Biochemist: The target is a bacterial DUF5615 domain-containing protein, and the binder is a 69-residue minibinder.

Target sequence: MARLYANENFPFPVVVALRKLGHDVLTSQDAGNAGRAVPDEEVLKFAIAQGRILLTINRKHFIKLHRVSAKHAGIIVCTYDPDFVGQANRIAVFLQTHAPLDNELIRINRPV

Starting binder: QRIYFVFRVLSFDPAARAYRIRQLHFPPPEIRIIAEAEFDRIDREDEAMIARLGPAAARHFPERELRAQ

Where do they meet?

Structural biologist: The binder's first strand pairs with the target strand carrying Leu105, Arg107 and Asn109. Its first helix lies against the target's Tyr80 and a basic patch that includes Arg59, Lys60 and Arg110. All structures and binding effects here are predictions, so experiments might disagree. Each step modifies the template, meaning the best binder so far.

Biochemist: What does Glu45→Gln/Asp46→Lys do to the starting binder?

Structural biologist: Predicted affinity is much lower. In the first helix, Glu45 only grazes target Arg110, but Asp46 forms salt bridges with target Arg59 and Arg110. Lysine would put positive charge between those arginines. Repulsion is plausible, though the variant cannot be placed reliably and the substitutions come together.

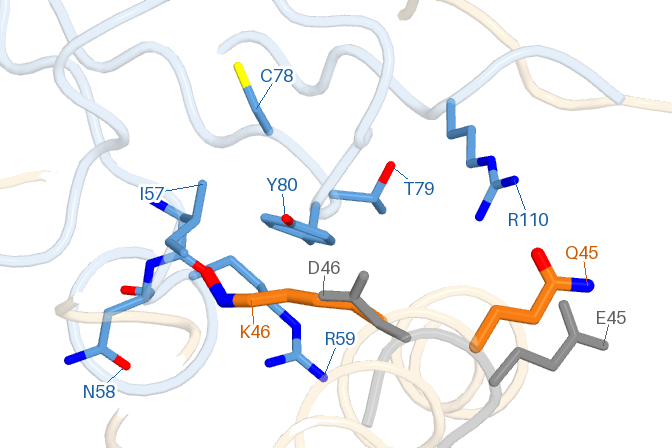
Glu45→Gln/Asp46→Lys, with old side chains gray, new ones orange, and target residues including Arg59, Tyr80 and Arg110 blue. Each close-up shows one of several predicted models, with close polar atoms joined by dashes; the text goes by what most predictions agree on, which may be fewer bonds.

Biochemist: And His60→Ile, in the second helix?

Structural biologist: Predicted affinity is higher, and this becomes the template. Histidine has no consistent partner, whereas isoleucine nestles against target Pro11, Pro13 and Phe84, and its backbone hydrogen-bonds to that of target Phe12. A nonpolar side chain probably suits these rings better. Binder Glu63 also gains contacts with target Ser28, Gln29 and Ala34.

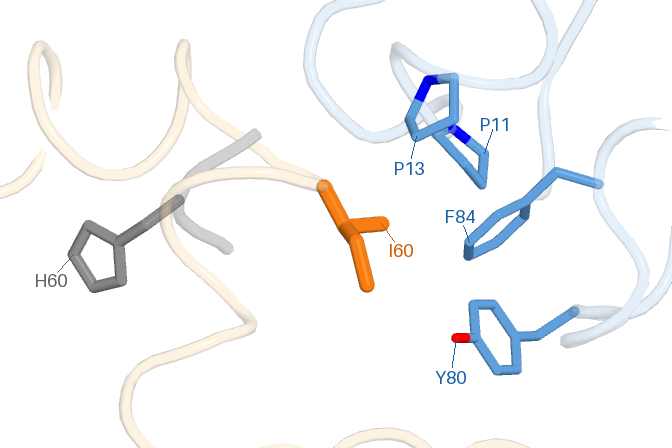
His60→Ile beside target Pro11, Pro13 and Phe84, with the old binder overlaid on the new pose.

Biochemist: How about Phe5→Gln, in the first strand?

Structural biologist: Predicted affinity is essentially unchanged, so the template keeps phenylalanine. Packing shifts from target Val112 to Pro111, while the backbone hydrogen bond to target Asn109 persists. That bond needs no particular side chain, which may explain the tolerance.

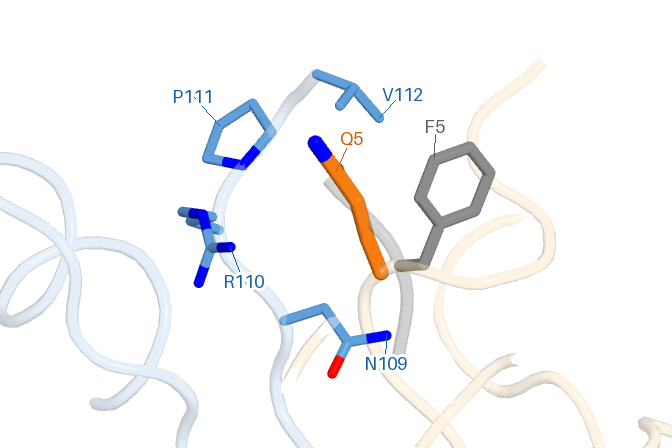
Phe5→Gln near target Asn109, Pro111 and Val112.

Biochemist: What happens with Leu53→His, in the first helix?

Structural biologist: It gives a far lower predicted affinity. Either residue merely brushes target Tyr80, so local contacts explain little. Elsewhere, binder Glu45 loses its salt bridge to target Arg110, and binder Ile60 and Phe61 leave target Pro13 and Ile57, respectively. New contacts with target Arg67 apparently fail to compensate.

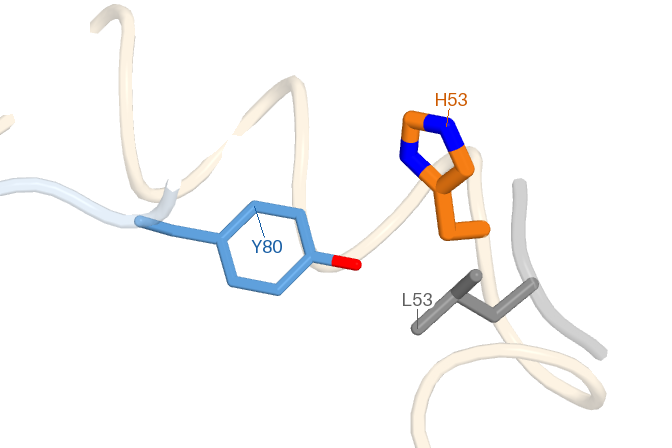
Leu53→His beside target Tyr80.

Biochemist: Suppose the step is Phe5→Gln/Glu63→Asp?

Structural biologist: Predicted affinity stays about level, and neither is kept. In the binder's loop after the second helix, the shorter aspartate preserves glutamate's contacts with target Glu8, Ser28, Gln29 and Ala34. Binder Gln5 adds a hydrogen bond to target Asn109, without evident net benefit.

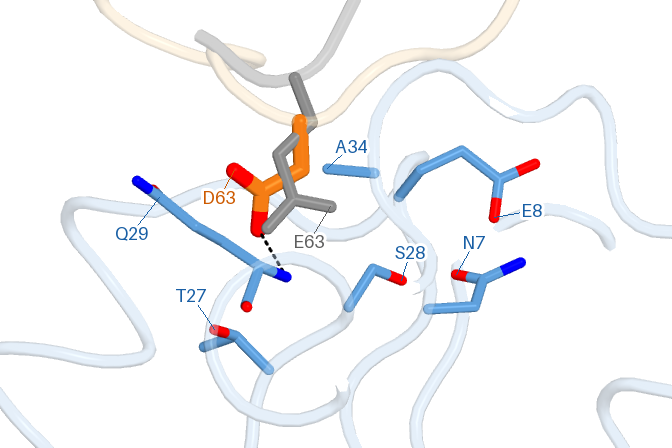
Glu63→Asp among target Glu8, Ser28, Gln29 and Ala34.

Biochemist: What about Leu53→Phe?

Structural biologist: Predicted affinity is much lower. The ring hardly reaches target Tyr80, just like leucine, but binder Ile60 loses its contacts with target Pro11 and Phe12, and binder Phe61 leaves target Ile57. Since histidine and phenylalanine both disturb this region, leucine may help position the second helix in a way that rigid rings cannot.

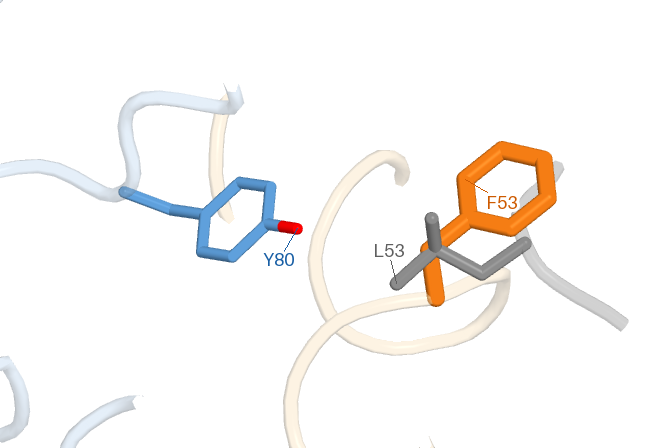
Leu53→Phe beside target Tyr80.

Biochemist: How does Met49→Leu/Glu63→Phe compare?

Structural biologist: There is little change in predicted affinity, and the template stands. In the first helix, leucine retains methionine's packing against target Tyr80 and Arg110 but misses Pro82. Binder Phe63 gives up the hydrogen bond to target Gln29 and reaches target Phe12 and Thr27, while binder Arg67 loses a salt bridge to target Glu8. New packing may offset the lost polar contacts.

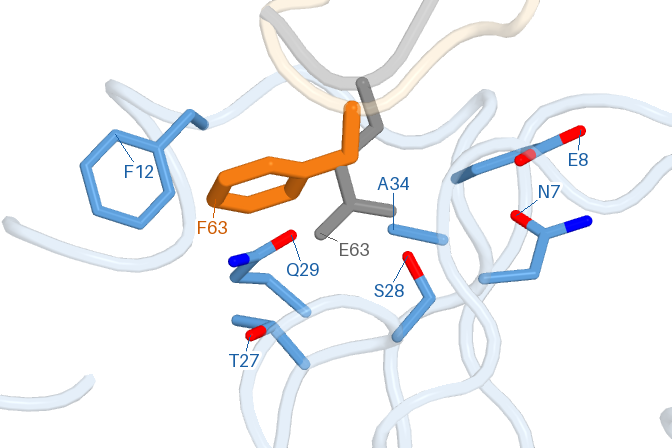
Glu63→Phe near target Phe12, Thr27, Gln29 and Ala34.

Biochemist: And Val9→Ile, in the first strand?

Structural biologist: This step has higher predicted affinity, so Ile9 joins Ile60 in the template. Both valine and isoleucine pack against target Leu105 and pair with its backbone, but isoleucine also reaches target Ile63. The extra carbon probably extends hydrophobic packing while preserving the beta branching that strands favor. The gain comes despite binder Asp43 losing its salt bridge to target Arg107.

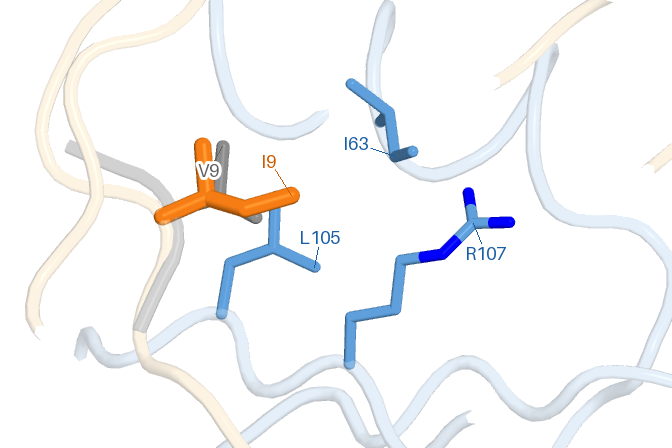
Val9→Ile with target Ile63, Leu105 and Arg107.

Biochemist: What follows from Glu45→Tyr/Asp46→Val?

Structural biologist: Far lower predicted affinity. In the template, both acids pair with target Arg110, and Asp46 also pairs with target Arg59. The variant has no dependable modelled placement, so I can only infer that removing both charges leaves this helix poorly matched to the basic patch.

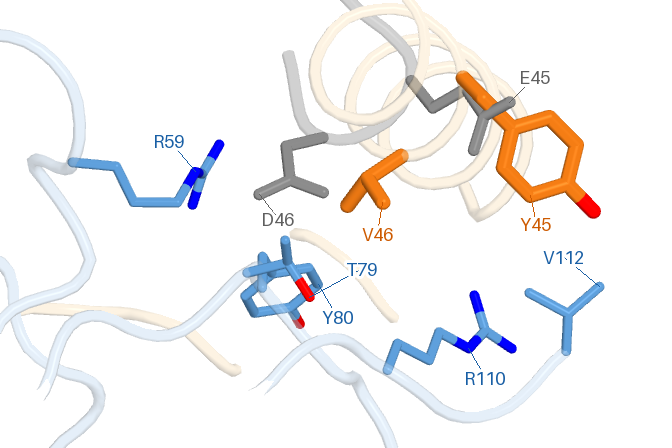
Glu45→Tyr/Asp46→Val near target Arg59, Tyr80 and Arg110.

Biochemist: What does Ile60→Val do?

Structural biologist: It leaves predicted affinity about the same, and isoleucine stays. Valine no longer reaches target Pro13 but still meets Pro11 and Phe84 and keeps the backbone bond to target Phe12. A smaller branched nonpolar residue seems sufficient.

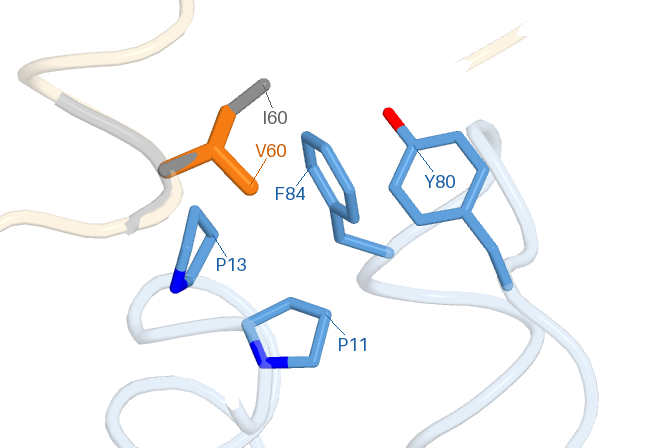
Ile60→Val beside target Pro11, Pro13 and Phe84.

Biochemist: And Ile60→Trp?

Structural biologist: With tryptophan, predicted affinity is lower. It keeps the backbone bond and touches target Pro13 and Phe84, but loses Pro11. Binder Phe61, Pro62 and Glu63 each lose a contact too, suggesting that the bulky ring displaces the neighboring loop.

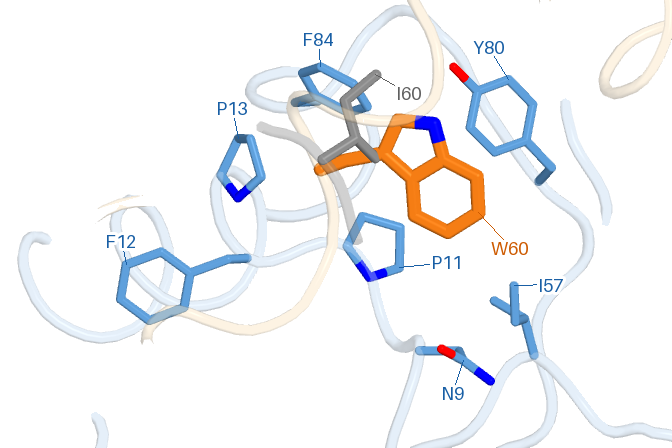
Ile60→Trp among target Pro11, Phe12, Pro13 and Phe84.

Biochemist: In that loop, what about Arg64→Tyr?

Structural biologist: Predicted affinity comes out lower. Arginine lies against target Asn9 and hydrogen-bonds to it, whereas tyrosine finds no lasting partner. Binder Glu63 also loses its hydrogen bond to target Gln29, so the long, flexible donor may help anchor the loop.

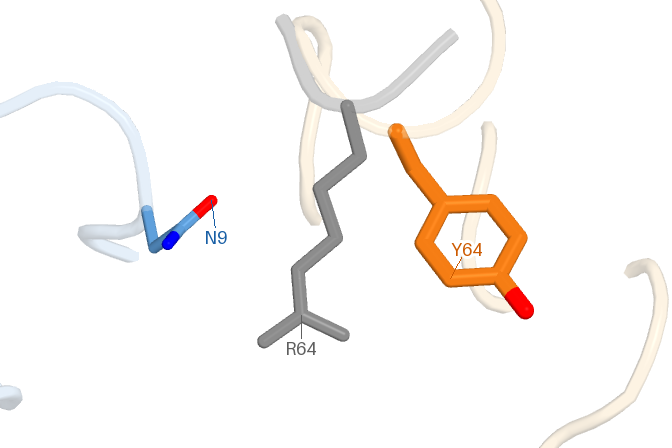
Arg64→Tyr beside target Asn9.

Biochemist: How does Asp46→Asn/Glu63→Phe fare?

Structural biologist: The pair lowers predicted affinity. Asparagine stays against target Thr79 and Tyr80, but a hydrogen bond to target Arg110 replaces the salt bridges. Binder Phe63 again trades hydrogen bonding for packing. Because that substitution is tolerated alongside Met49→Leu, I suspect the missing charge at position 46, though this step does not isolate it.

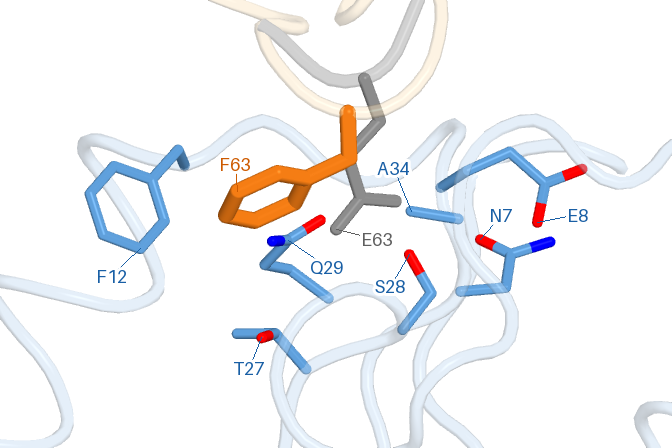
Glu63→Phe with target Glu8, Phe12, Thr27 and Gln29.

Biochemist: What about Phe5→Gln/Ile21→Val?

Structural biologist: Predicted affinity is higher, and both enter the template. Binder Gln5 keeps the backbone pairing with target Asn109, adds a further hydrogen bond to it, and packs against it and target Val112. Position 21, in the binder's second strand, has no consistent target contact with either residue. Phe5→Gln is neutral on an earlier template, so valine may matter indirectly, but neither substitution can take sole credit.

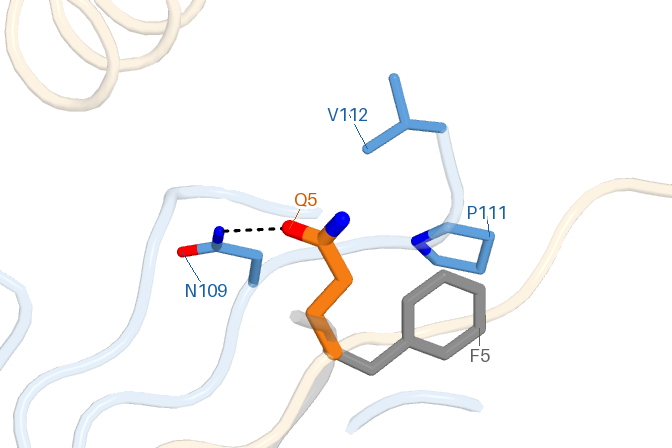
Phe5→Gln beside target Asn109, Pro111 and Val112.

Biochemist: And Asp46→Asn by itself?

Structural biologist: That gives lower predicted affinity. Asparagine preserves the packing against target Thr79 and Tyr80 and the hydrogen bond to the Tyr80 backbone. It also hydrogen-bonds to target Arg110, but the salt bridges to Arg59 and Arg110 are gone. With the shape so similar, charge is the likely difference.

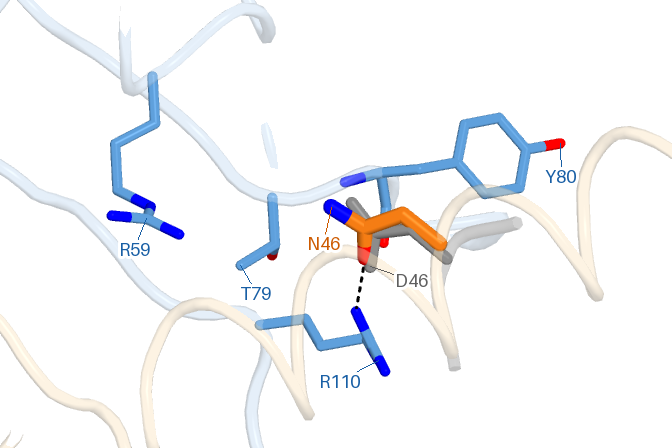
Asp46→Asn among target Arg59, Thr79, Tyr80 and Arg110.

Biochemist: What is the effect of Ile3→Pro/Phe12→Tyr?

Structural biologist: Predicted affinity is lower, and the contacts do not clearly say why. In the binder's opening loop, isoleucine skims target Arg110, Pro111 and Val112, while proline skims only Pro111. At binder position 12, in the first strand, either ring rests against target Arg67.

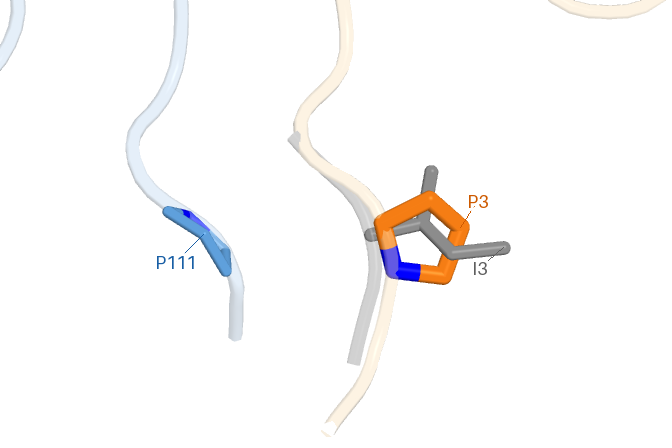
Ile3→Pro beside target Pro111.

Biochemist: How about Gln5→His/Ile42→Val?

Structural biologist: Compared with the template, predicted affinity is lower. Histidine keeps only the backbone bond to target Asn109, losing glutamine's additional hydrogen bond and packing. In the first helix, valine retains isoleucine's backbone hydrogen bond to target Arg110 and adds contact with target Thr79. The losses point toward position 5, but either substitution could contribute.

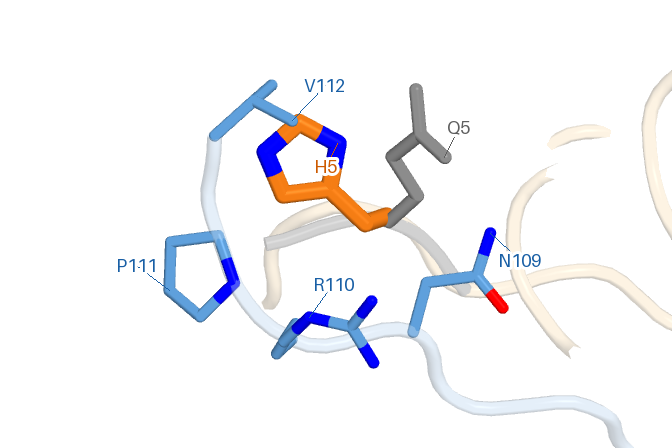
Gln5→His near target Asn109, Pro111 and Val112.

Biochemist: What happens with Asp46→Phe?

Structural biologist: Predicted affinity is much lower. Phenylalanine still touches target Thr79 and Tyr80, but makes neither the salt bridges nor the hydrogen bond to the Tyr80 backbone. It probably costs more than asparagine because it removes the polar interactions altogether and adds bulk.

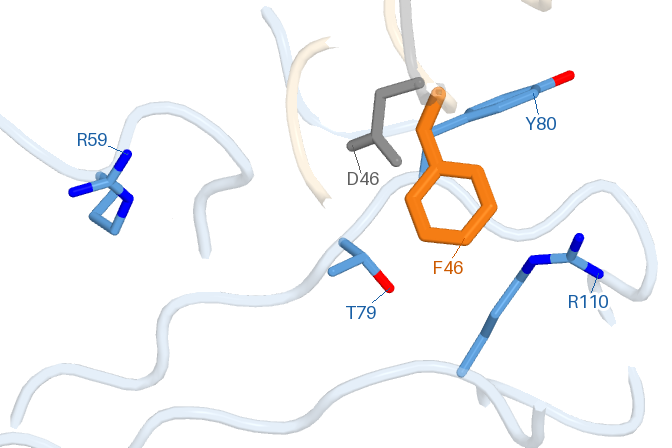
Asp46→Phe among target Arg59, Thr79, Tyr80 and Arg110.

Biochemist: Which design ranks highest overall?

Structural biologist: The template carrying Phe5→Gln/Val9→Ile/Ile21→Val/His60→Ile. Its predicted affinity is far higher than the starting binder's, and its interface is modelled with confidence.

Final binder: QRIYQVFRILSFDPAARAYRVRQLHFPPPEIRIIAEAEFDRIDREDEAMIARLGPAAARIFPERELRAQ

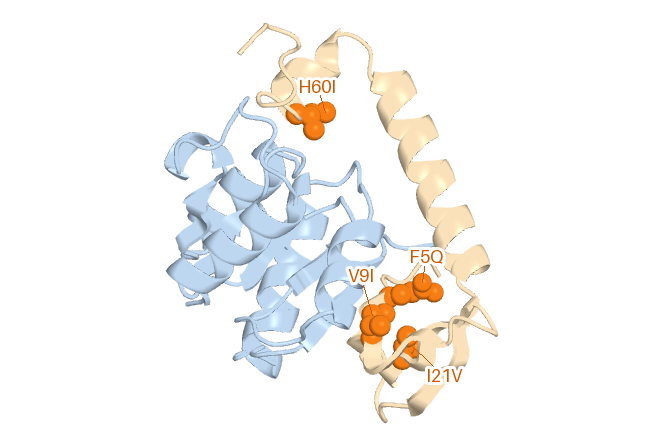
The final complex, with the target pale blue, the binder pale orange and side chains that differ from the start as orange spheres.

Biochemist: So what does this target want from a binder?

Structural biologist: The predictions favor a strand that pairs with the target's backbone from Leu105 to Asn109. On that binder strand, isoleucine is preferred to valine at position 9. Glutamine suits position 5, although its advantage appears only together with Val21.

They also favor an acidic helix facing the target's basic patch. Binder Glu36, Asp40, Asp43 and Glu45 all form salt bridges there, but the clearest evidence is for Asp46, which links target Arg59 and Arg110. Binder position 60 does best with a compact, branched nonpolar residue, isoleucine or valine, against target Pro11 and Phe84. Binder Arg64 is worth keeping for its hydrogen bond to target Asn9, while position 63 seems more permissive.

The binder changes to avoid are removing the negative charge at 46, placing histidine or tryptophan at 60, and putting tyrosine at 64. The predictions also strongly disfavor histidine or phenylalanine in place of Leu53, even though that residue scarcely touches the target.